Redesigning a minibinder for an EthD domain-containing protein

The target is an EthD domain-containing protein from an Acidimicrobiaceae bacterium.

Target sequence: MLELVGFGSDSAATHEVATRLGGMAYANHPTERDERPYSAMIRVATDNVEAVRSVSDVGMYVCFSRVIKAPVTEPTAERSIATFGLVRNPAMTHRQCDDHWRDTHGPLALRMHLAMCDYSQLAVVDTIHGQVLDGIAMCAFSTRSDLSEKFFNDDDAKRAIIKDVNTFSDAAGSPPRVVLQQLI

Starting minibinder sequence: MRFYSNPEFSLRIAKKSLEKLEILEELRKFLLDFRKKNGSREKFEEIKRKYGKKYPEIFKIFDSVIKEEE

Folding the sequences together gives this model.
């Protein structure tokens, strides 16, 4: 599904625009203590570029979304989303990176993140503005505690995930993780 | 599991998925040129003529994206 995806600094405006357009809105999780590159995110299947841009001061993208693991229950206020920007390994094309991320990393993530309850891969088709990305990963957990303590099944799962990420991504060039909560 | 047990249906689904990926990759490459250099609207319209009737929702978004950049 094609979506406009925006990152911004105004969570109230982001919430309002997402509500009006029938999209999703997110804000930084209250436990985010460090300065983060953005404080709000919108995802919406719309062609209303101007409305989404109005809340996307940090960055704006056209993404093709893939649901790798669908949620069993409706999101709650306790649901915490680890959000990662992906910059491809410079030795790969975007297509090679995206193919590996989808076909190899996706199934691996399902095995190595058992506590993850919702997993989406947002393949970037166009960087309208902001840092050029190849993808955006959204890894949801039922609670912030689950995210902090159960992100990986164990140390072997952590090693397997890091090894695979290093094959298709530029970890040093990729933006830091931001933990979000869903507003709508 | 049902789709895996019908190879003709699975092949048709795989062809549609592959075609969509090819269109999105063609559009991504066009947009990189468009944003760094002077990619032409004519090149976008060529891609749209080829695929736009089959995949109107893809081109609805990109029509708006390109229009705003002009």
């Amino acid at each position: 599904m094609l979506e406009l995806v925006g990152f911004g600094s105004d969570s109230a405006a982001t919430h309002e625009v997402a509500t009006r357009l029938g999209g999703m809105a997110y804000a930084n999780h209250p436990t985010e203590r460090d300065e983060r590159p953005y404080s709000a995110m919108i995802r919406v299947a719309t062609d209303n570029v101007e409305a989404v841009r109005s809340v996307s001061d940090v960055g704006m993208y056209v993404c093709f979304s893939r649901v790798i693991k669908a949620p069993v229950t409706e999101p709650t206020a306790e649901r915490s989303i680890a959000t990662f920007g992906l910059v491809r390994n410079p030795a790969m094309t975007h297509r090679q990176c995206d193919d590996h991320w989808r076909d190899t990393h996706g199934p691996l993530a399902l095995r190595m993140h058992l506590a993850m309850c919702d997993y989406s891969q947002l393949a970037v088709v166009d960087t309208i503005h902001g840092q050029v990305l190849d993808g955006i990963a959204m890894c949801a957990f039922s609670t912030r505690s689950d995210l902090s303590e159960k992100f990986f099944n164990d140390d072997d799962a952590k090693r397997a995930i890091i090894k695979d990420v290093n094959t298709f991504s530029d970890a040093a060039g990729s933006p830091p993780r931001v933990v979000l909560q869903q507003l709508i | 599991m049902r789709f895996y047990s019908n190879p003709e249906f699975s092949l048709r689904i795989a062809k549609k998925s592959l075609e969509k990926l090819e269109i999105l990759e063609e559009l991504r490459k066009f947009l990189l040129d468009f944003r760094k250099k002077n990619g032409s609207r004519e090149k976008f319209e060529e891609i749209k003529r080829k695929y736009g009737k089959k995949y109107p929702e893809i081109f609805k978004i990109f029509d708006s994206v390109i229009k705003e950049e002009e």

All structures and effects on binding described here come from computational prediction, not from laboratory measurement.

The starting design is the first template, meaning the best design so far, on which each candidate is built and against which it is judged. The first replacement is S64G, in the binder's third helix, where Ser64 rests against the target's Asp47 and hydrogen bonds to its backbone. The candidate comes out far behind in the prediction. Gly64 only grazes target Asp47 and Val49, and binder Val65 loses target Ile128, although binder Ile61 picks up target Glu3 and Leu4. Glycine probably costs both a useful side chain and some helix stability.

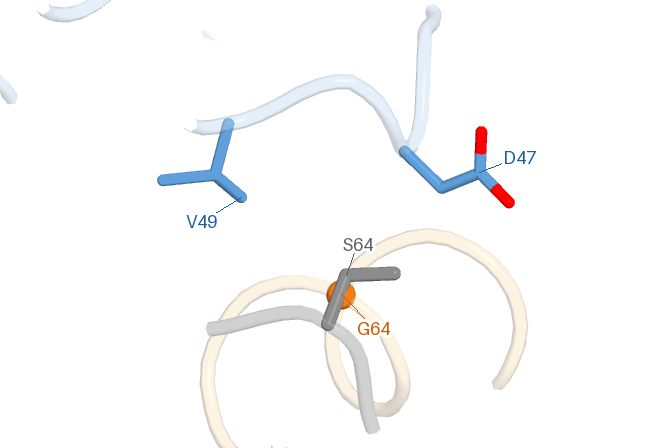
S64G beside target Asp47 and Val49, with the old side chain in gray, the new residue in orange and target residues in blue. The close-ups each come from a single predicted structure, whose polar contacts are dashed; the text counts only contacts that most of the models share.

I23P/E69N changes Ile23, a first-helix residue with no lasting target contact, and Glu69, which forms a salt bridge from the third helix to target Arg53. The result is a large predicted loss. Neither new residue holds on to the target, though binder Phe62 gains contact with target Leu2. Neutral asparagine cannot form the salt bridge, and proline tends to disrupt helices, so either replacement could be responsible.

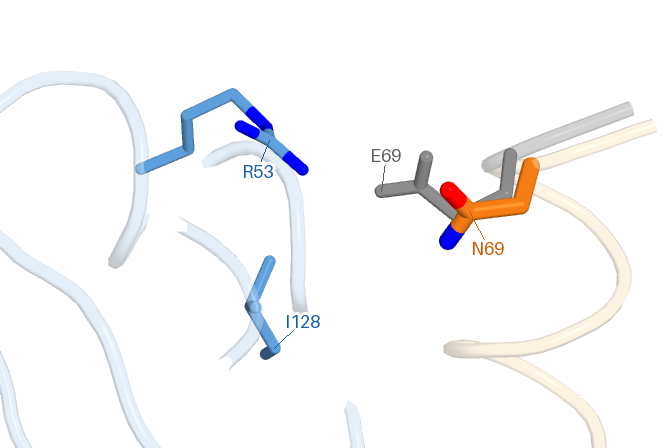
E69N with target Arg53 and Ile128.

In the third helix, K60R/F62R replaces Lys60, which lies against target Asp47, and Phe62, which sits on target Val62 and Val125. This candidate is predicted to bind much more weakly. It cannot be placed reliably on the target, so its contacts are unknown. Putting a charge where an aromatic ring meets hydrophobic valines seems more disruptive than exchanging two positive residues, but the effects are not separated.

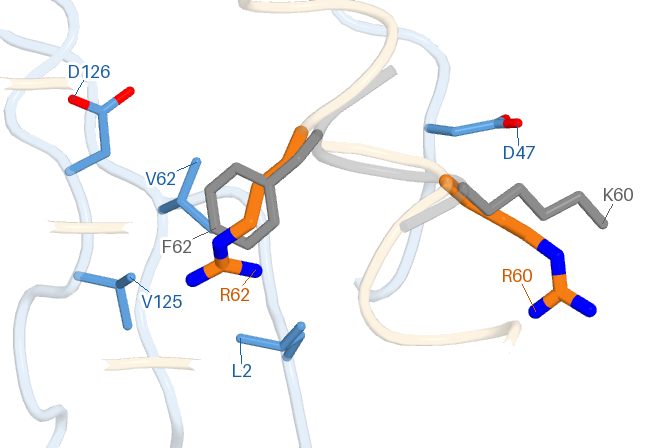
K60R/F62R laid onto the template's pose, with target Leu2, Asp47, Val62, Val125 and Asp126.

I61L/E68A alters the same helix. Ile61 touches target Leu2, Asp47 and Val62, while Glu68 lies against target Val49 and Arg53, pairing with the arginine's charge but also sitting near the negative Glu50. The candidate comes out ahead in the prediction and becomes the template. Leu61 keeps Leu2 and Asp47 and trades Val62 for Leu4, and Ala68 touches only Val49. Leucine may fit this hydrophobic patch better, and relief from repulsion by Glu50 may outweigh the lost salt bridge. Neither replacement can take the credit alone.

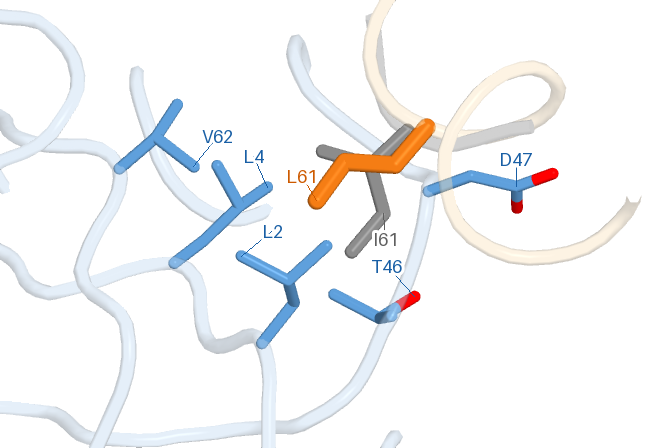
I61L among target Leu2, Leu4, Thr46, Asp47 and Val62.

Next is R35Q, in the first helix. Arg35 forms a salt bridge with target Asp126, leans on target Ile128 and hydrogen bonds to that residue's backbone. The candidate is a far poorer predicted binder. Gln35 hydrogen bonds to Asp126 and the backbone of target Thr127, but these neutral interactions apparently cannot stand in for the charge pair and the packing. Elsewhere, binder Lys20 loses target Phe64, and binder Glu69 gives up target Arg53 and sits near the like-charged Asp126, which may add to the cost.

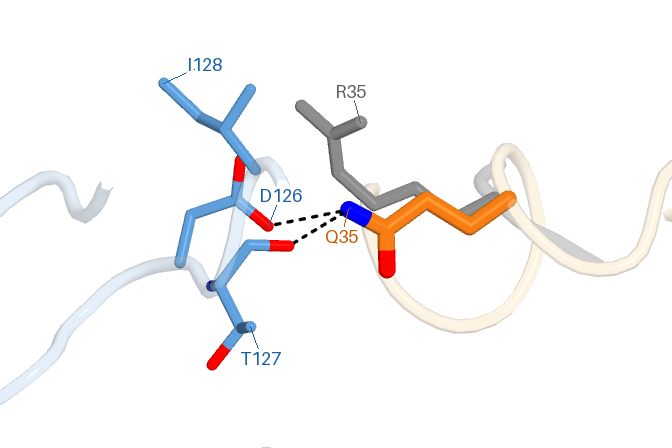
R35Q with target Asp126, Thr127 and Ile128.

S64G returns on the I61L/E68A template, where Ser64 touches target Asp47 without the earlier hydrogen bond. It is predicted to bind more weakly. Gly64 merely brushes target Val49, which suggests that serine offers packing or helix stability even without that bond.

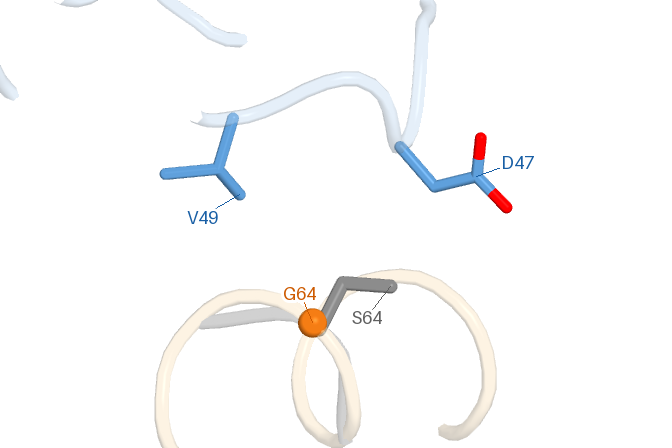
S64G next to target Asp47 and Val49.

K60L/L61P replaces Lys60, which now forms a salt bridge with target Asp47 as well as resting on it, and Leu61, which meets target Leu2, Leu4 and Asp47. The predicted loss is large, and no dependable bound arrangement emerges. Leucine cannot pair with the aspartate's charge, while proline likely distorts the third helix where it meets the target. Both may contribute.

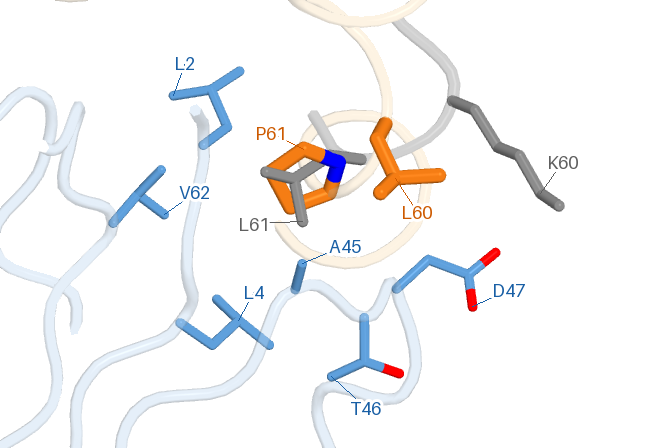
K60L/L61P with target Leu2, Leu4, Ala45, Thr46, Asp47 and Val62.

Y4F removes the hydroxyl from Tyr4, a binder loop residue with no stable contact with the target. Predicted binding is essentially unchanged, and the template stays. Phe4 is equally uninvolved, so the hydroxyl probably matters little to the interface.

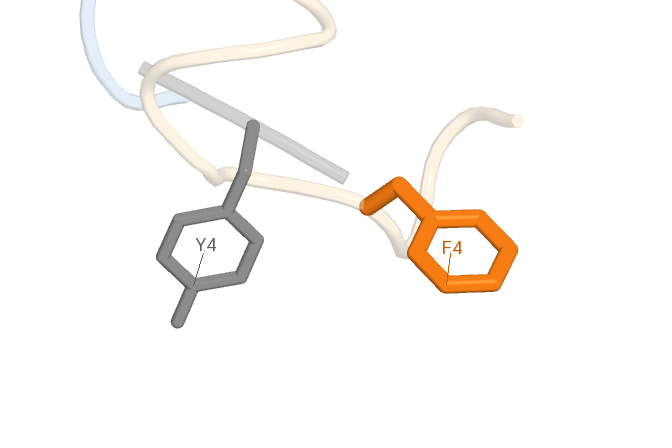
Y4F, with the old binder laid onto the new pose and no target residue near enough to draw.

R2D reverses the charge of Arg2, another binder loop residue without a regular target partner. The candidate comes out about level in the prediction and is not kept. Asp2 finds no partner either, which may be why so drastic a chemical change is tolerated.

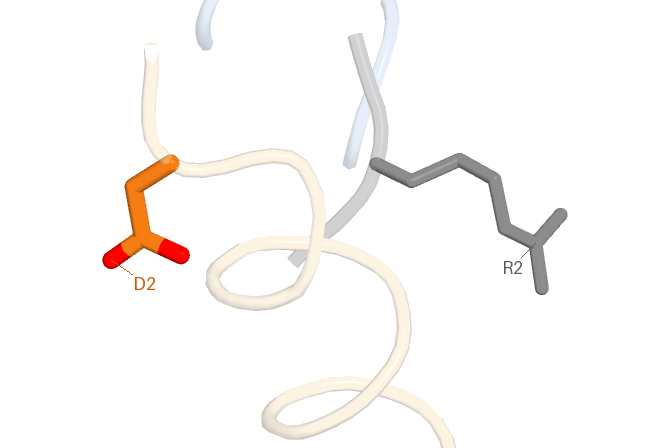
R2D, with the old binder overlaid on the new pose and no target residue in range.

In the first helix, L18Q replaces a leucine that only skims target Arg95. There is no clear predicted gain or loss, so Leu18 stays. Gln18 skims the same arginine, a contact that seems too marginal for polarity to matter.

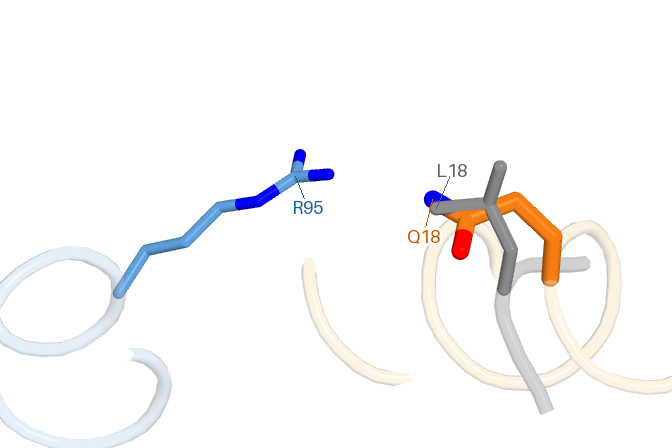
L18Q near target Arg95.

S10T/K16Q changes Ser10 and Lys16, first-helix residues that do not consistently reach the target. The pair is predicted to bind about as well as the template and is set aside. Thr10 and Gln16 also stay off the interface, so the added methyl group and the lost charge presumably have little to act on.

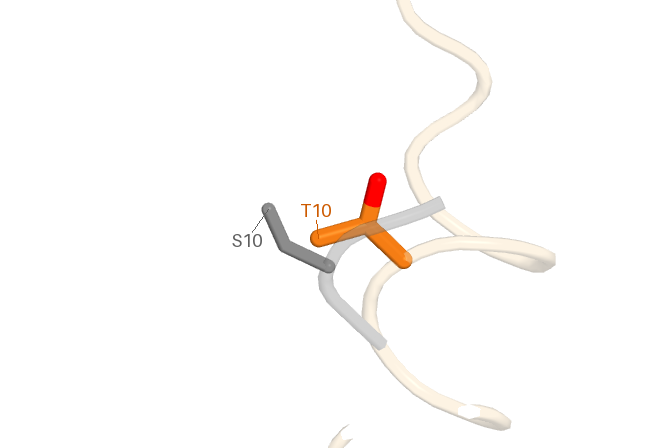
S10T, with the old binder laid onto the new pose and no target residue close by.

E69D shortens the side chain of Glu69, the salt-bridge partner of target Arg53, by one carbon. This candidate is predicted to bind more tightly, and the template becomes I61L/E68A/E69D. Asp69 retains the bridge. Meanwhile binder Val65 gains contact with target Val62, and binder Lys60 stops packing against target Asp47 while keeping their salt bridge. The shorter acid may let the helix settle more favorably on the target without giving up the charge pair.

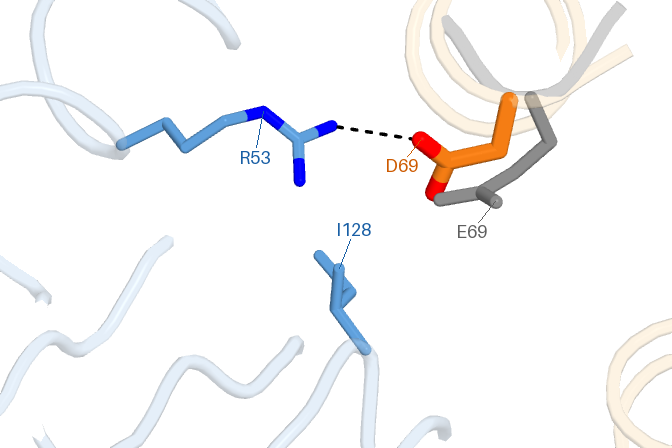
E69D with target Arg53 and Ile128.

On this template, S5N/K37G replaces the loop residues Ser5 and Lys37, neither of which keeps hold of the target. Predicted binding hardly moves, and neither replacement is carried forward. The new residues make no lasting contacts, and glycine is probably easier to accommodate in a loop than in a helix at the interface.

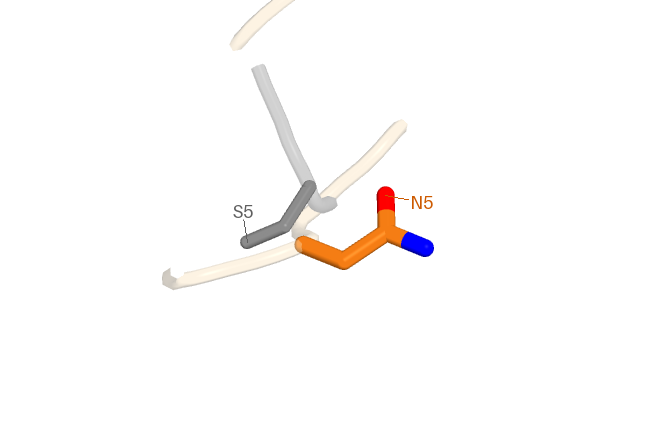
S5N, with no target residue close enough to show.

R12E/S40T reverses the charge of Arg12 in the first helix and enlarges Ser40 in a loop, both without persistent target contacts. The candidate roughly ties with the template in the prediction and is dropped. Glu12 and Thr40 do not engage the target either, the likely reason for the tie.

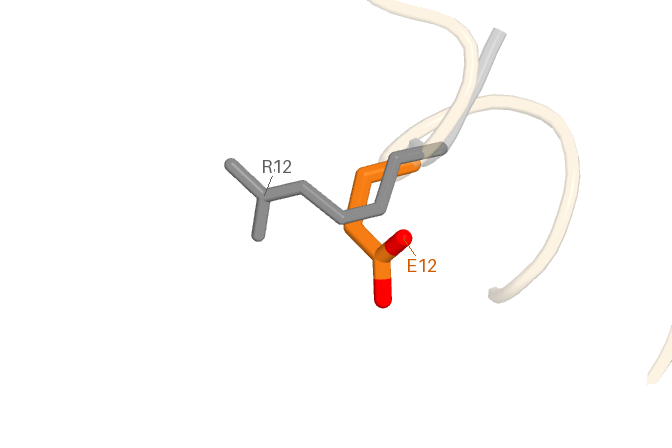
R12E, with no target residue within drawing range.

L18Q is now tried alongside Asp69, with Leu18 still just brushing target Arg95. It is a comparable predicted binder, so the template is unchanged. This time Gln18 has no consistent contact at all, suggesting that the light touch on Arg95 is dispensable.

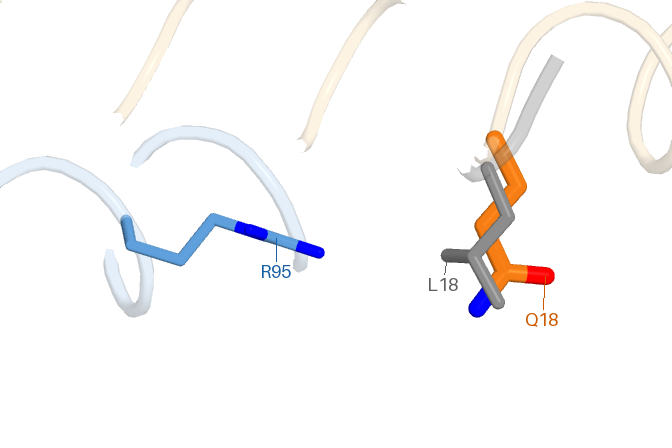
L18Q and target Arg95.

Y4F/D33K combines the loop replacement at Tyr4 with a charge reversal at Asp33 in the first helix. Neither old residue has a stable partner on the target. Predicted binding stays about the same, and the pair is not adopted. Phe4 and Lys33 also lack partners, which fits the idea that charge matters mainly where it meets the target.

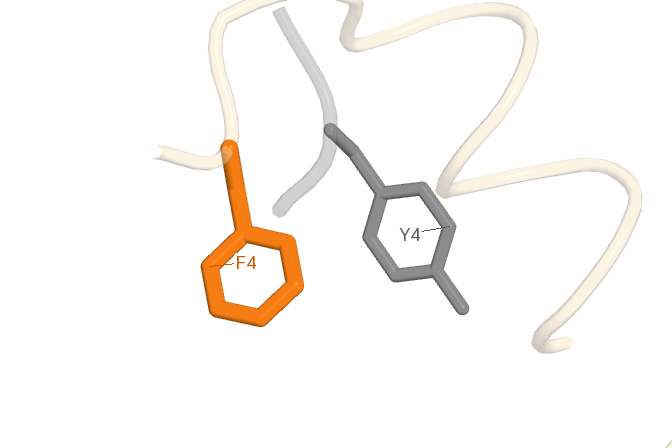
Y4F, with no target residue near enough to appear.

S64G is then made on the template carrying Asp69, where Ser64 still rests on target Asp47. The candidate comes out behind in the prediction. Gly64 loses Asp47 and scarcely reaches target Val49. A predicted loss on three different templates points to a local cause, probably the missing side chain, a more flexible helix or both.

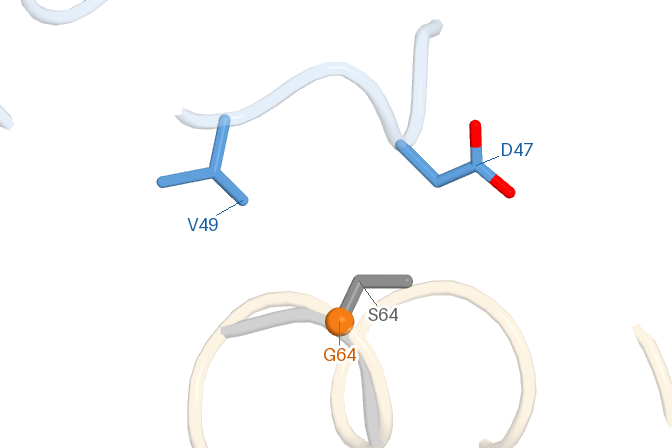
S64G shown with target Asp47 and Val49.

The best design overall carries I61L/E68A/E69D. It is a far better predicted binder than the starting design, and its interface is modelled with confidence.

Final sequence: MRFYSNPEFSLRIAKKSLEKLEILEELRKFLLDFRKKNGSREKFEEIKRKYGKKYPEIFKLFDSVIKADE

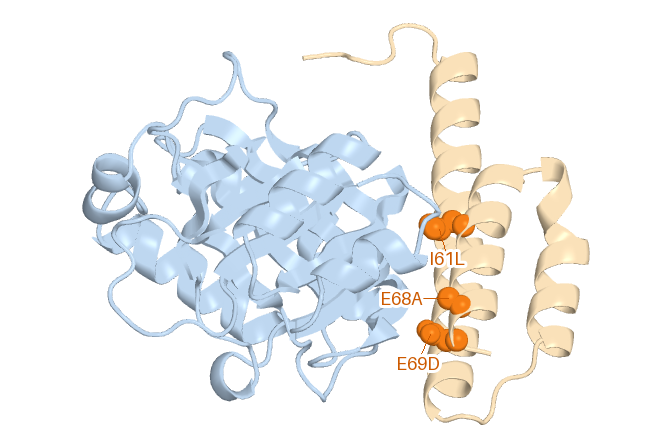
The whole final complex, with the target in pale blue, the binder in pale orange and the I61L/E68A/E69D side chains as orange spheres.

The predictions favor a binder that covers the target's hydrophobic strand residues with nonpolar side chains from two helices. Binder Leu24, Ile58, Leu61, Phe62 and Val65 together meet target Leu2, Leu4, Val62, Phe64, Val125 and Ile128. Leucine at binder position 61 is favored in combination with a small, neutral alanine at 68, which touches target Val49. At binder position 64, serine is consistently preferred to glycine against target Asp47.

Around that patch, the predictions favor complementary charges: arginine rather than glutamine at binder position 35 for target Asp126, and an acid at 69, preferably aspartate, for target Arg53. Binder Lys60 pairs with target Asp47, though it is never replaced alone. Binder Glu22 pairs with target Arg95, and binder Lys20, Arg28 and Leu31 add packing, but these remain untested, as do Leu24, Ile58 and Val65. Proline in either contact helix and a charge at binder position 62 look best avoided, although that evidence comes from paired replacements. The replacements confined to positions off the interface or at its fringe leave predicted binding about where it is.